Point mutations in a minibinder against a thioesterase domain-containing protein

The target was a thioesterase domain-containing protein from Bacillota.

Target sequence: MDAHWLEYIRRKFTDTPFFRFLGTTVVDLTVGGAVLSLPVTGDLLNTYGTCHGGVLAALADMSMGIALRTLKVRVVTVELAVNYLQPVFPGTTLAASGRAVYQGHRLIMAETEIKCAGDLVAKGKGTFIVTGPDSEEPDRGPGAPGEHDAEQNSSSTRNPGA

Starting binder sequence: SPPTEEEIREALREAFSEEPGLDPDAAVVAILLLRRMMGGDVEAALRYAFGDNYRPIYRRYLRALRRVRR

Co-folded model of the target and the binder:
């Protein structure tokens, strides 16, 4: 049931230490999509007094990663690219809208747009590999690719599904 | 002789360039990582990433590999 899973994902990420450290909140979740909010506080600034590029990159990755977790999969980021389009000043709030844009069997690509007061300030894209199905059990960390699929059915020659 | 990693990379990039909605450069990174984890087996990496849809991609990769190695 999608609504139950989405509420579980919202609660799960609200409690993570990195989410709290950055001050990130989940604004909205859909199947394959996520909107996150992040107030730009003084602790998030670079030496020039604008939002650190690393913070924008973290927000980009989180918005895409959480969007994929709504698909009931565990993922790891393989590639992350961010384009920084405008400086972001303290006292503002960032909104990142991540979504899946290509779904192979276990290779998923996502994109995100980060806005401040409706203006696009950064764009991100990422490539993710599914490491297994996800559930409401506590996370034990990402497994290596194929660890969850090795459940007694396959050598490398078996088709895992269609 | 077995193909070099650079030959594999170029052939994969060509094969992925024909996939709608797929960034070829990002896909090459992902497949080379999977290949390294799967004993150097490009076909296994493609099958893991794409499931049953891997076969057309793998055929294009093999054609591209022949061109790259000339």
């Amino acid at each position: 049931m999608d609504a139950h899973w989405l509420e579980y994902i919202r609660r799960k990420f609200t409690d993570t230490p990195f989410f709290r450290f950055l001050g990130t909140t989940v604004v909205d979740l859909t199947v394959g999509g996520a909107v996150l909010s992040l107030p730009v506080t003084g602790d998030l600034l670079n030496t020039y007094g604008t939002c650190h590029g690393g913070v924008l990159a973290a927000l980009a990755d989180m918005s895409m990663g959480i969007a994929l977790r709504t698909l009931k999969v565990r993922v790891v980021t393989v590639e992350l690219a961010v384009n920084y389009l405008q400086p972001v000043f303290p006292g503002t709030t960032l909104a990142a809208s991540g979504r899946a844009v290509y779904q192979g069997h276990r290779l998923i690509m996502a994109e995100t747009e980060i806005k401040c007061a409706g203006d696009l300030v950064a764009k991100g894209k990422g490539t993710f590999i599914v490491t297994g199905p996800d559930s409401e059990e506590p996370d034990r960390g990402p497994g290596a690719p194929g660890e969850h699929d090795a459940e007694q059915n396959s050598s490398s020659t078996r088709n895992p599904g269609a | 002789s077995p193909p070099t990693e650079e030959e594999i990379r170029e052939a994969l990039r060509e094969a992925f360039s024909e996939e709608p909605g797929l960034d070829p450069d990002a896909a090459v990174v992902a497949i080379l990582l999977l290949r390294r984890m799967m004993g150097g087996d490009v076909e296994a990496a493609l099958r893991y990433a794409f499931g049953d849809n891997y076969r057309p991609i793998y055929r294009r990769y093999l054609r591209a590999l022949r061109r790259v190695r000339r």

All structures and effects on binding described here were predicted by computer, and none was measured.

1. The first trial introduced R47Q and F50L into binder helix 3. Arg47 had no lasting target contact, while Phe50 rested against target Tyr102. The variant underperformed the reference (the best design so far, here the starting one) in silico. It could not be placed reliably on the target, perhaps because leucine replaced an aromatic partner for Tyr102.

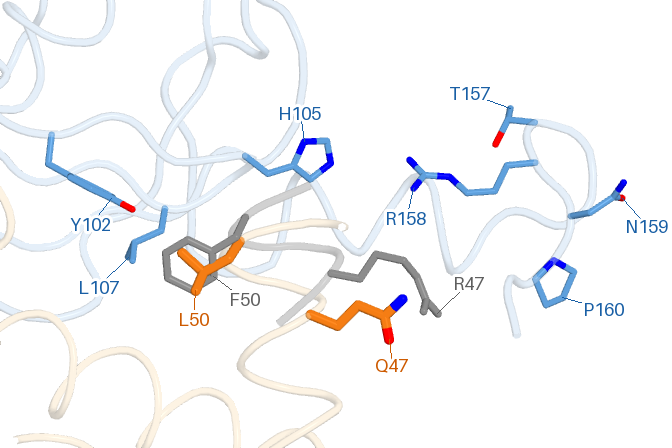
F50L and R47Q with target Tyr102, His105 and Leu107, showing old side chains in gray, new ones in orange and target residues in blue. Throughout, dashed lines are the polar contacts of just the one model drawn; the text goes by what most predictions agree on, which may be fewer bonds.

2. L34Y altered a helix 2 leucine lying against target Ile129, and G51N a loop glycine that grazed target His105. Together they underperformed in silico and left the binding mode uncertain. Tyrosine may have fitted poorly beside Ile129, or the loop may have needed glycine's flexibility.

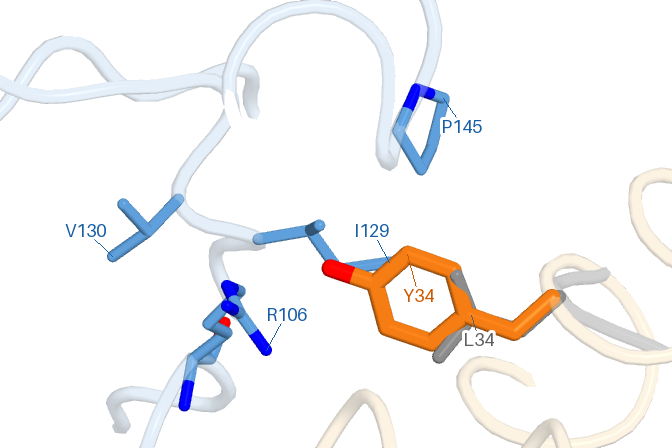
L34Y, overlaid on the earlier design's pose, with target Arg106, Ile129 and Val130.

3. E19Q and D23E changed two loop residues. Glu19 only brushed target Tyr102, but Asp23 packed against target Met109 and formed a salt bridge with Lys125. In silico, this design underperformed, and no dependable pose emerged. Glutamate preserves the charge at position 23, so its extra length or the charge lost at position 19 may have been responsible.

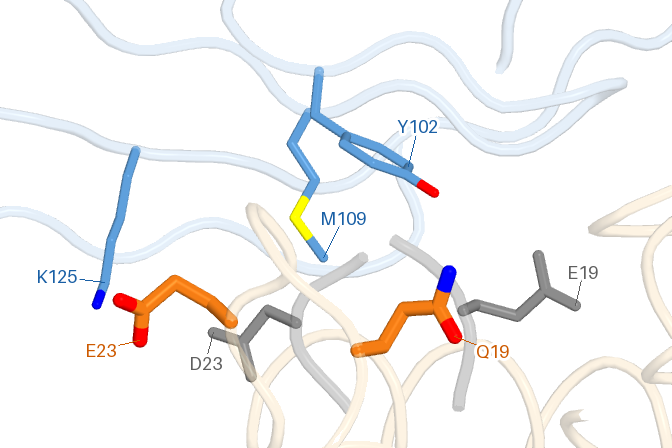
D23E and E19Q with target Tyr102, Met109 and Lys125.

4. P20W replaced a loop proline at the edge of target Tyr102. It was paired with Y48L in helix 3, where Tyr48 lay against target Arg106 and hydrogen-bonded to it and to the Val130 backbone. The pair underperformed in silico. With the pose unresolved, neither a loop disturbed by tryptophan nor a poorly fitting leucine could be singled out.

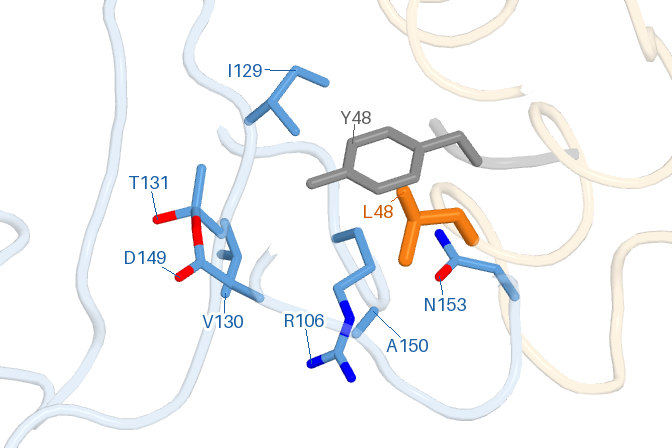
Y48L with target Arg106, Ile129 and Val130.

5. R47Y and A49S both fell in helix 3. Arg47 held no steady contact, whereas Ala49 touched target Leu107 and made main-chain hydrogen bonds with the backbone of His105, Arg106 and Leu107. The variant underperformed in silico and had no trustworthy placement. Serine's hydroxyl may have been unwelcome beside the hydrophobic Leu107, though R47Y could also have contributed.

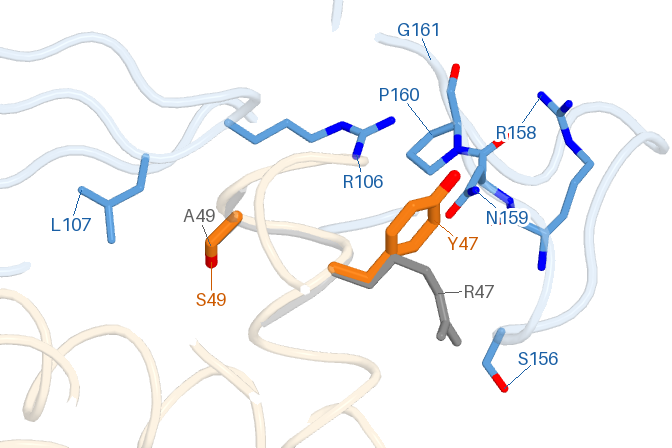
A49S and R47Y, overlaid on the earlier design's pose, with target Arg106 and Leu107.

6. A26G removed a helix 2 methyl group that skimmed target Glu79, Met109 and Thr127, and N53R replaced a loop residue with no stable contact. This design outperformed the reference in silico by a wide margin, and both mutations were carried forward. Arg53 hydrogen-bonded to the backbone of target Gln103, while Gly26 kept the same faint contacts. Binder Asp23 now also packed against Lys125, despite approaching the like-charged Glu79. The added hydrogen bond or a closer fit allowed by glycine could explain the gain.

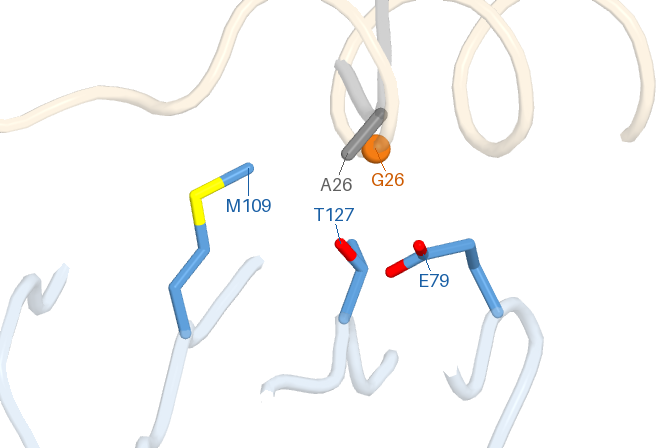
A26G with target Glu79, Met109 and Thr127.

7. P3V changed a loop residue with no steady contact, and Y48A removed the ring that lay on target Arg106 and hydrogen-bonded to the Val130 backbone. The variant roughly matched the reference in silico and was not retained. Val3 stayed unengaged, and Ala48 formed a backbone-to-backbone hydrogen bond with Arg106. In helix 2, Val29, Ala30 and Leu33 gained packing against target Val78, Leu107 and Ile129, respectively, which may have offset the loss of the ring.

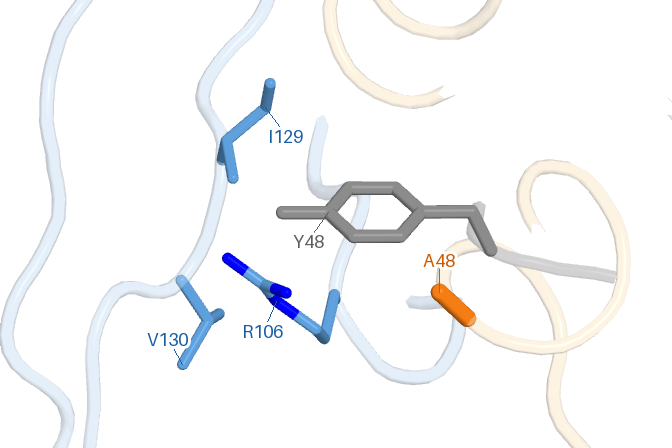
Y48A with target Arg106, Ile129 and Val130.

8. E19A and D23V made two acidic loop residues nonpolar. Glu19 had grazed target Tyr102, and Asp23 had packed on Met109 and paired with Lys125. The result underperformed severely in silico. Ala19 made no steady contact and Val23 retained only Met109, although binder Val29 reached target Val78. Losing the salt bridge probably cost more than was gained by removing a negative charge near Glu79.

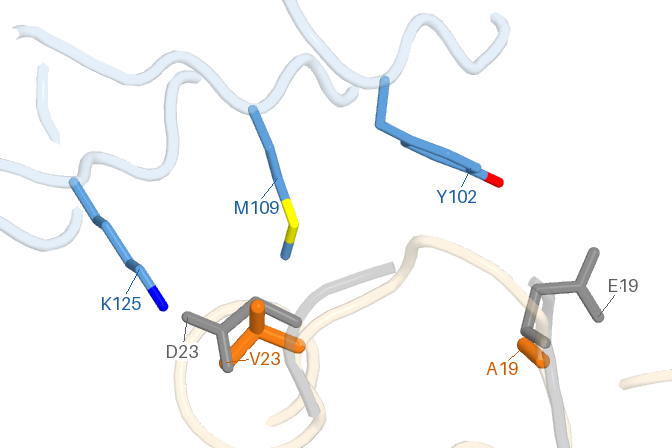
D23V and E19A with target Tyr102, Met109 and Lys125.

9. L22V shortened the loop residue that packed against target Tyr102 and Met109, while D23Y replaced the acidic partner of Lys125. The combination underperformed in silico. Val22 kept both its neighbors, and Tyr23 lay against target Met109, Glu111 and Lys125, with a hydrogen bond to Glu111. These contacts apparently did not make up for the missing charge pair, the smaller side chain at position 22, or both.

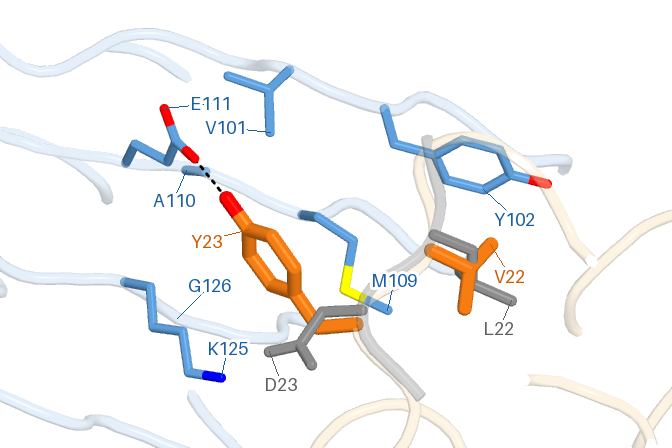
D23Y and L22V with target Tyr102, Met109, Glu111 and Lys125.

10. L34R and F50Q put polar side chains in place of the hydrophobic ones resting on target Ile129 and Tyr102, respectively. In silico the variant underperformed heavily, and its position on the target was undetermined. Together with trials 1 and 2, this suggested that leucine and phenylalanine suited these nonpolar contacts, although neither was changed alone.

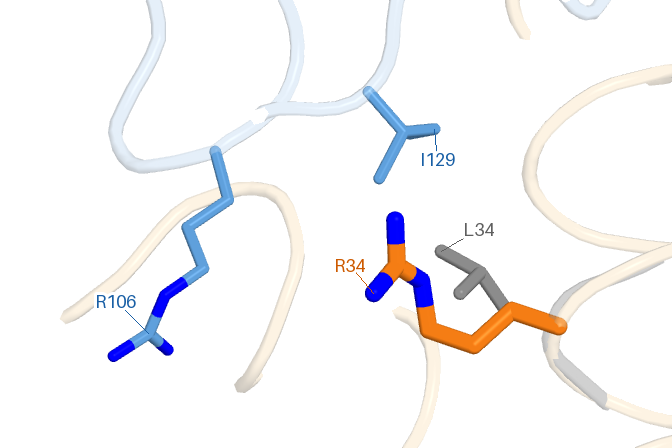
L34R, overlaid on the earlier design's pose, with target Arg106 and Ile129.

11. L22Y enlarged the residue lying on target Tyr102 and Met109, and R53I replaced the arginine bonded to the Gln103 backbone. The design underperformed markedly in silico. Tyr22 added packing on target Leu107 and hydrogen bonds to the Gly104 and Leu107 backbone, and binder Val29, Ala30 and Tyr48 also gained contacts. However, Ile53 made no steady contact, Asp23 left Met109, Ala49 lost its hydrogen bond to Leu107, and Phe50 left Tyr102. The larger ring may have displaced its neighbors, with the loss of Arg53 possibly adding to the cost.

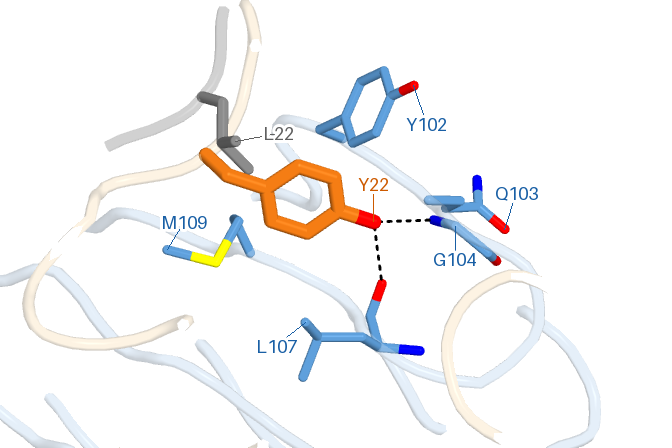
L22Y with target Tyr102, Gly104, Leu107 and Met109.

12. G21N and G26E added side chains to a loop glycine that brushed target Tyr102 and a helix 2 glycine that skimmed Glu79, Met109 and Thr127. This variant underperformed by a large margin in silico, with no reliable pose. Glutamate at position 26 would plausibly crowd the target's strands and be repelled by Glu79, though G21N may have shared the blame.

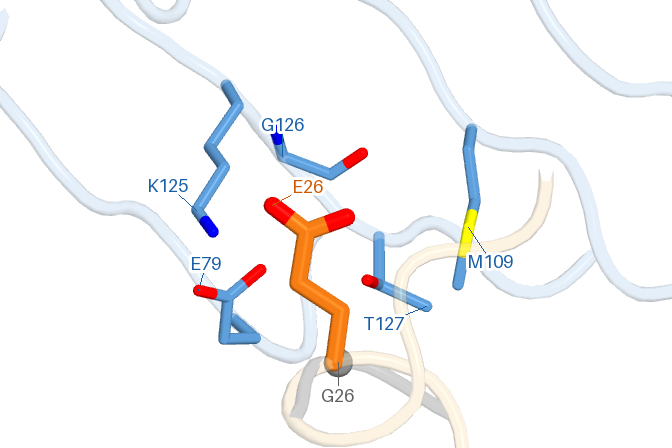
G26E, overlaid on the earlier design's pose, with target Glu79, Met109 and Thr127.

13. Y48W and A49I added bulk to helix 3, where Tyr48 contacted target Arg106 and Val130, and Ala49 bonded to the backbone from His105 to Leu107. The pair strongly underperformed in silico. Both new residues packed on Arg106 and Ile129 and hydrogen-bonded to Arg106. Ile49 still touched Leu107, but the bonds to His105, Leu107 and Val130 disappeared, and binder Phe50 lost Tyr102. The larger side chains probably held the two backbones apart.

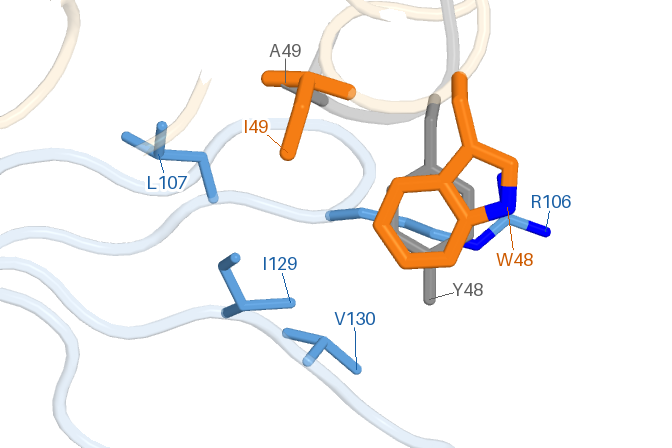
Y48W and A49I with target Arg106, Leu107, Ile129 and Val130.

14. E19Q and D23Q neutralized the loop residues that grazed target Tyr102 and formed the salt bridge with Lys125, respectively. The variant greatly underperformed in silico. Gln19 still brushed Tyr102, and Gln23 kept the packing on Met109 and Lys125, but offered the lysine only a neutral hydrogen bond. Along with trials 3, 8 and 9, this suggested that position 23 needed both the charge and the short reach of aspartate.

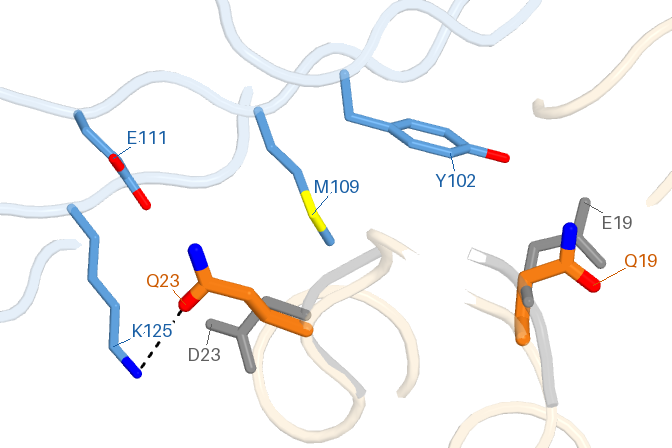
D23Q and E19Q with target Tyr102, Met109 and Lys125.

15. F16L altered a helix 1 residue with no lasting target contact, and G21N the glycine at the edge of target Tyr102. The design underperformed in silico. Leu16 remained unengaged and Asn21 only grazed target Val101 and Tyr102, so the contacts did not explain the decline. Because a pose survived with Asn21 here, G26E was the likelier cause of its loss in trial 12.

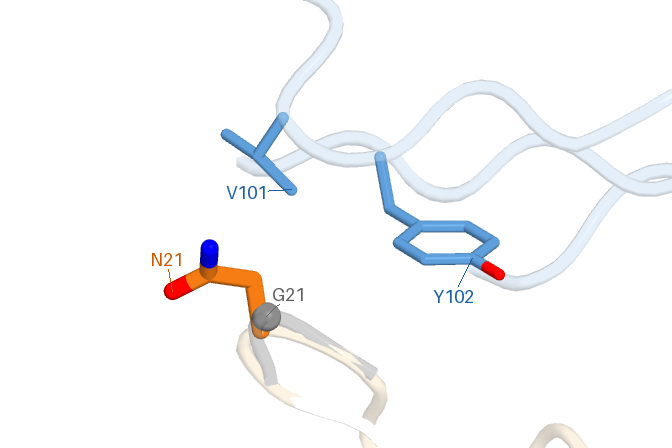
G21N with target Val101 and Tyr102.

16. M37E changed a helix 2 methionine with no steady contact, and Y48A again removed the tyrosine that engaged target Arg106 and Val130. This variant outperformed the reference in silico, and both mutations were kept. Glu37 formed a salt bridge with Arg106, while the Ala48 backbone bond and the added helix 2 packing of trial 7 returned. Since Y48A had brought no gain alongside P3V, the salt bridge was the likely source of improvement, perhaps helped by the space the ring had vacated.

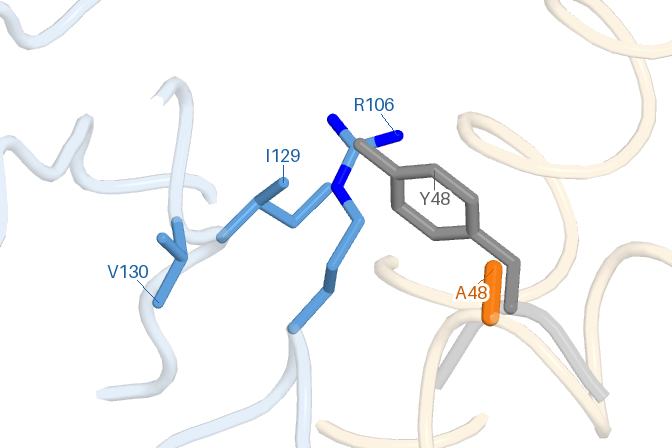
Y48A with target Arg106, Ile129 and Val130.

The best design overall came from trial 16 and carried A26G, M37E, Y48A and N53R. It far outperformed the starting design in silico, and its interface was predicted with confidence.

Final binder sequence: SPPTEEEIREALREAFSEEPGLDPDGAVVAILLLRREMGGDVEAALRAAFGDRYRPIYRRYLRALRRVRR

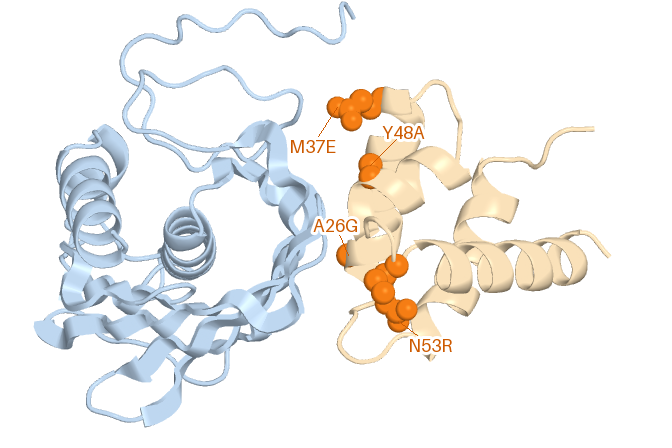
The final complex, with the target in pale blue, the binder in pale orange and side chains that differ from the start as orange spheres.

For this target, the predictions favored nonpolar packing across the exposed strands. Binder Leu22 covered target Tyr102 and Met109, Phe50 also met Tyr102, and Val29, Ala30, Leu33 and Leu34 together covered target Val78, Leu107 and Ile129. They also favored acidic partners for the target's basic residues, with a short aspartate at position 23 for Lys125 and a glutamate at position 37 for Arg106. Small side chains suited the close approaches: Gly26 faced target Glu79, Met109 and Thr127, while Ala48 and Ala49 paired their backbone with the target's His105 to Leu107 segment. Arg53 accompanied the largest gain, although its bond to Gln103 was not among the final design's main contacts.

The predictions disfavored replacing Asp23, resizing Leu22, placing bulk or negative charge at position 26, enlarging positions 48 and 49, and making positions 34 and 50 polar. Since mutations were always tested in pairs, each of these preferences remains an inference. In general, extra contacts did not improve predicted binding when they came at the expense of a salt bridge or the backbone pairing.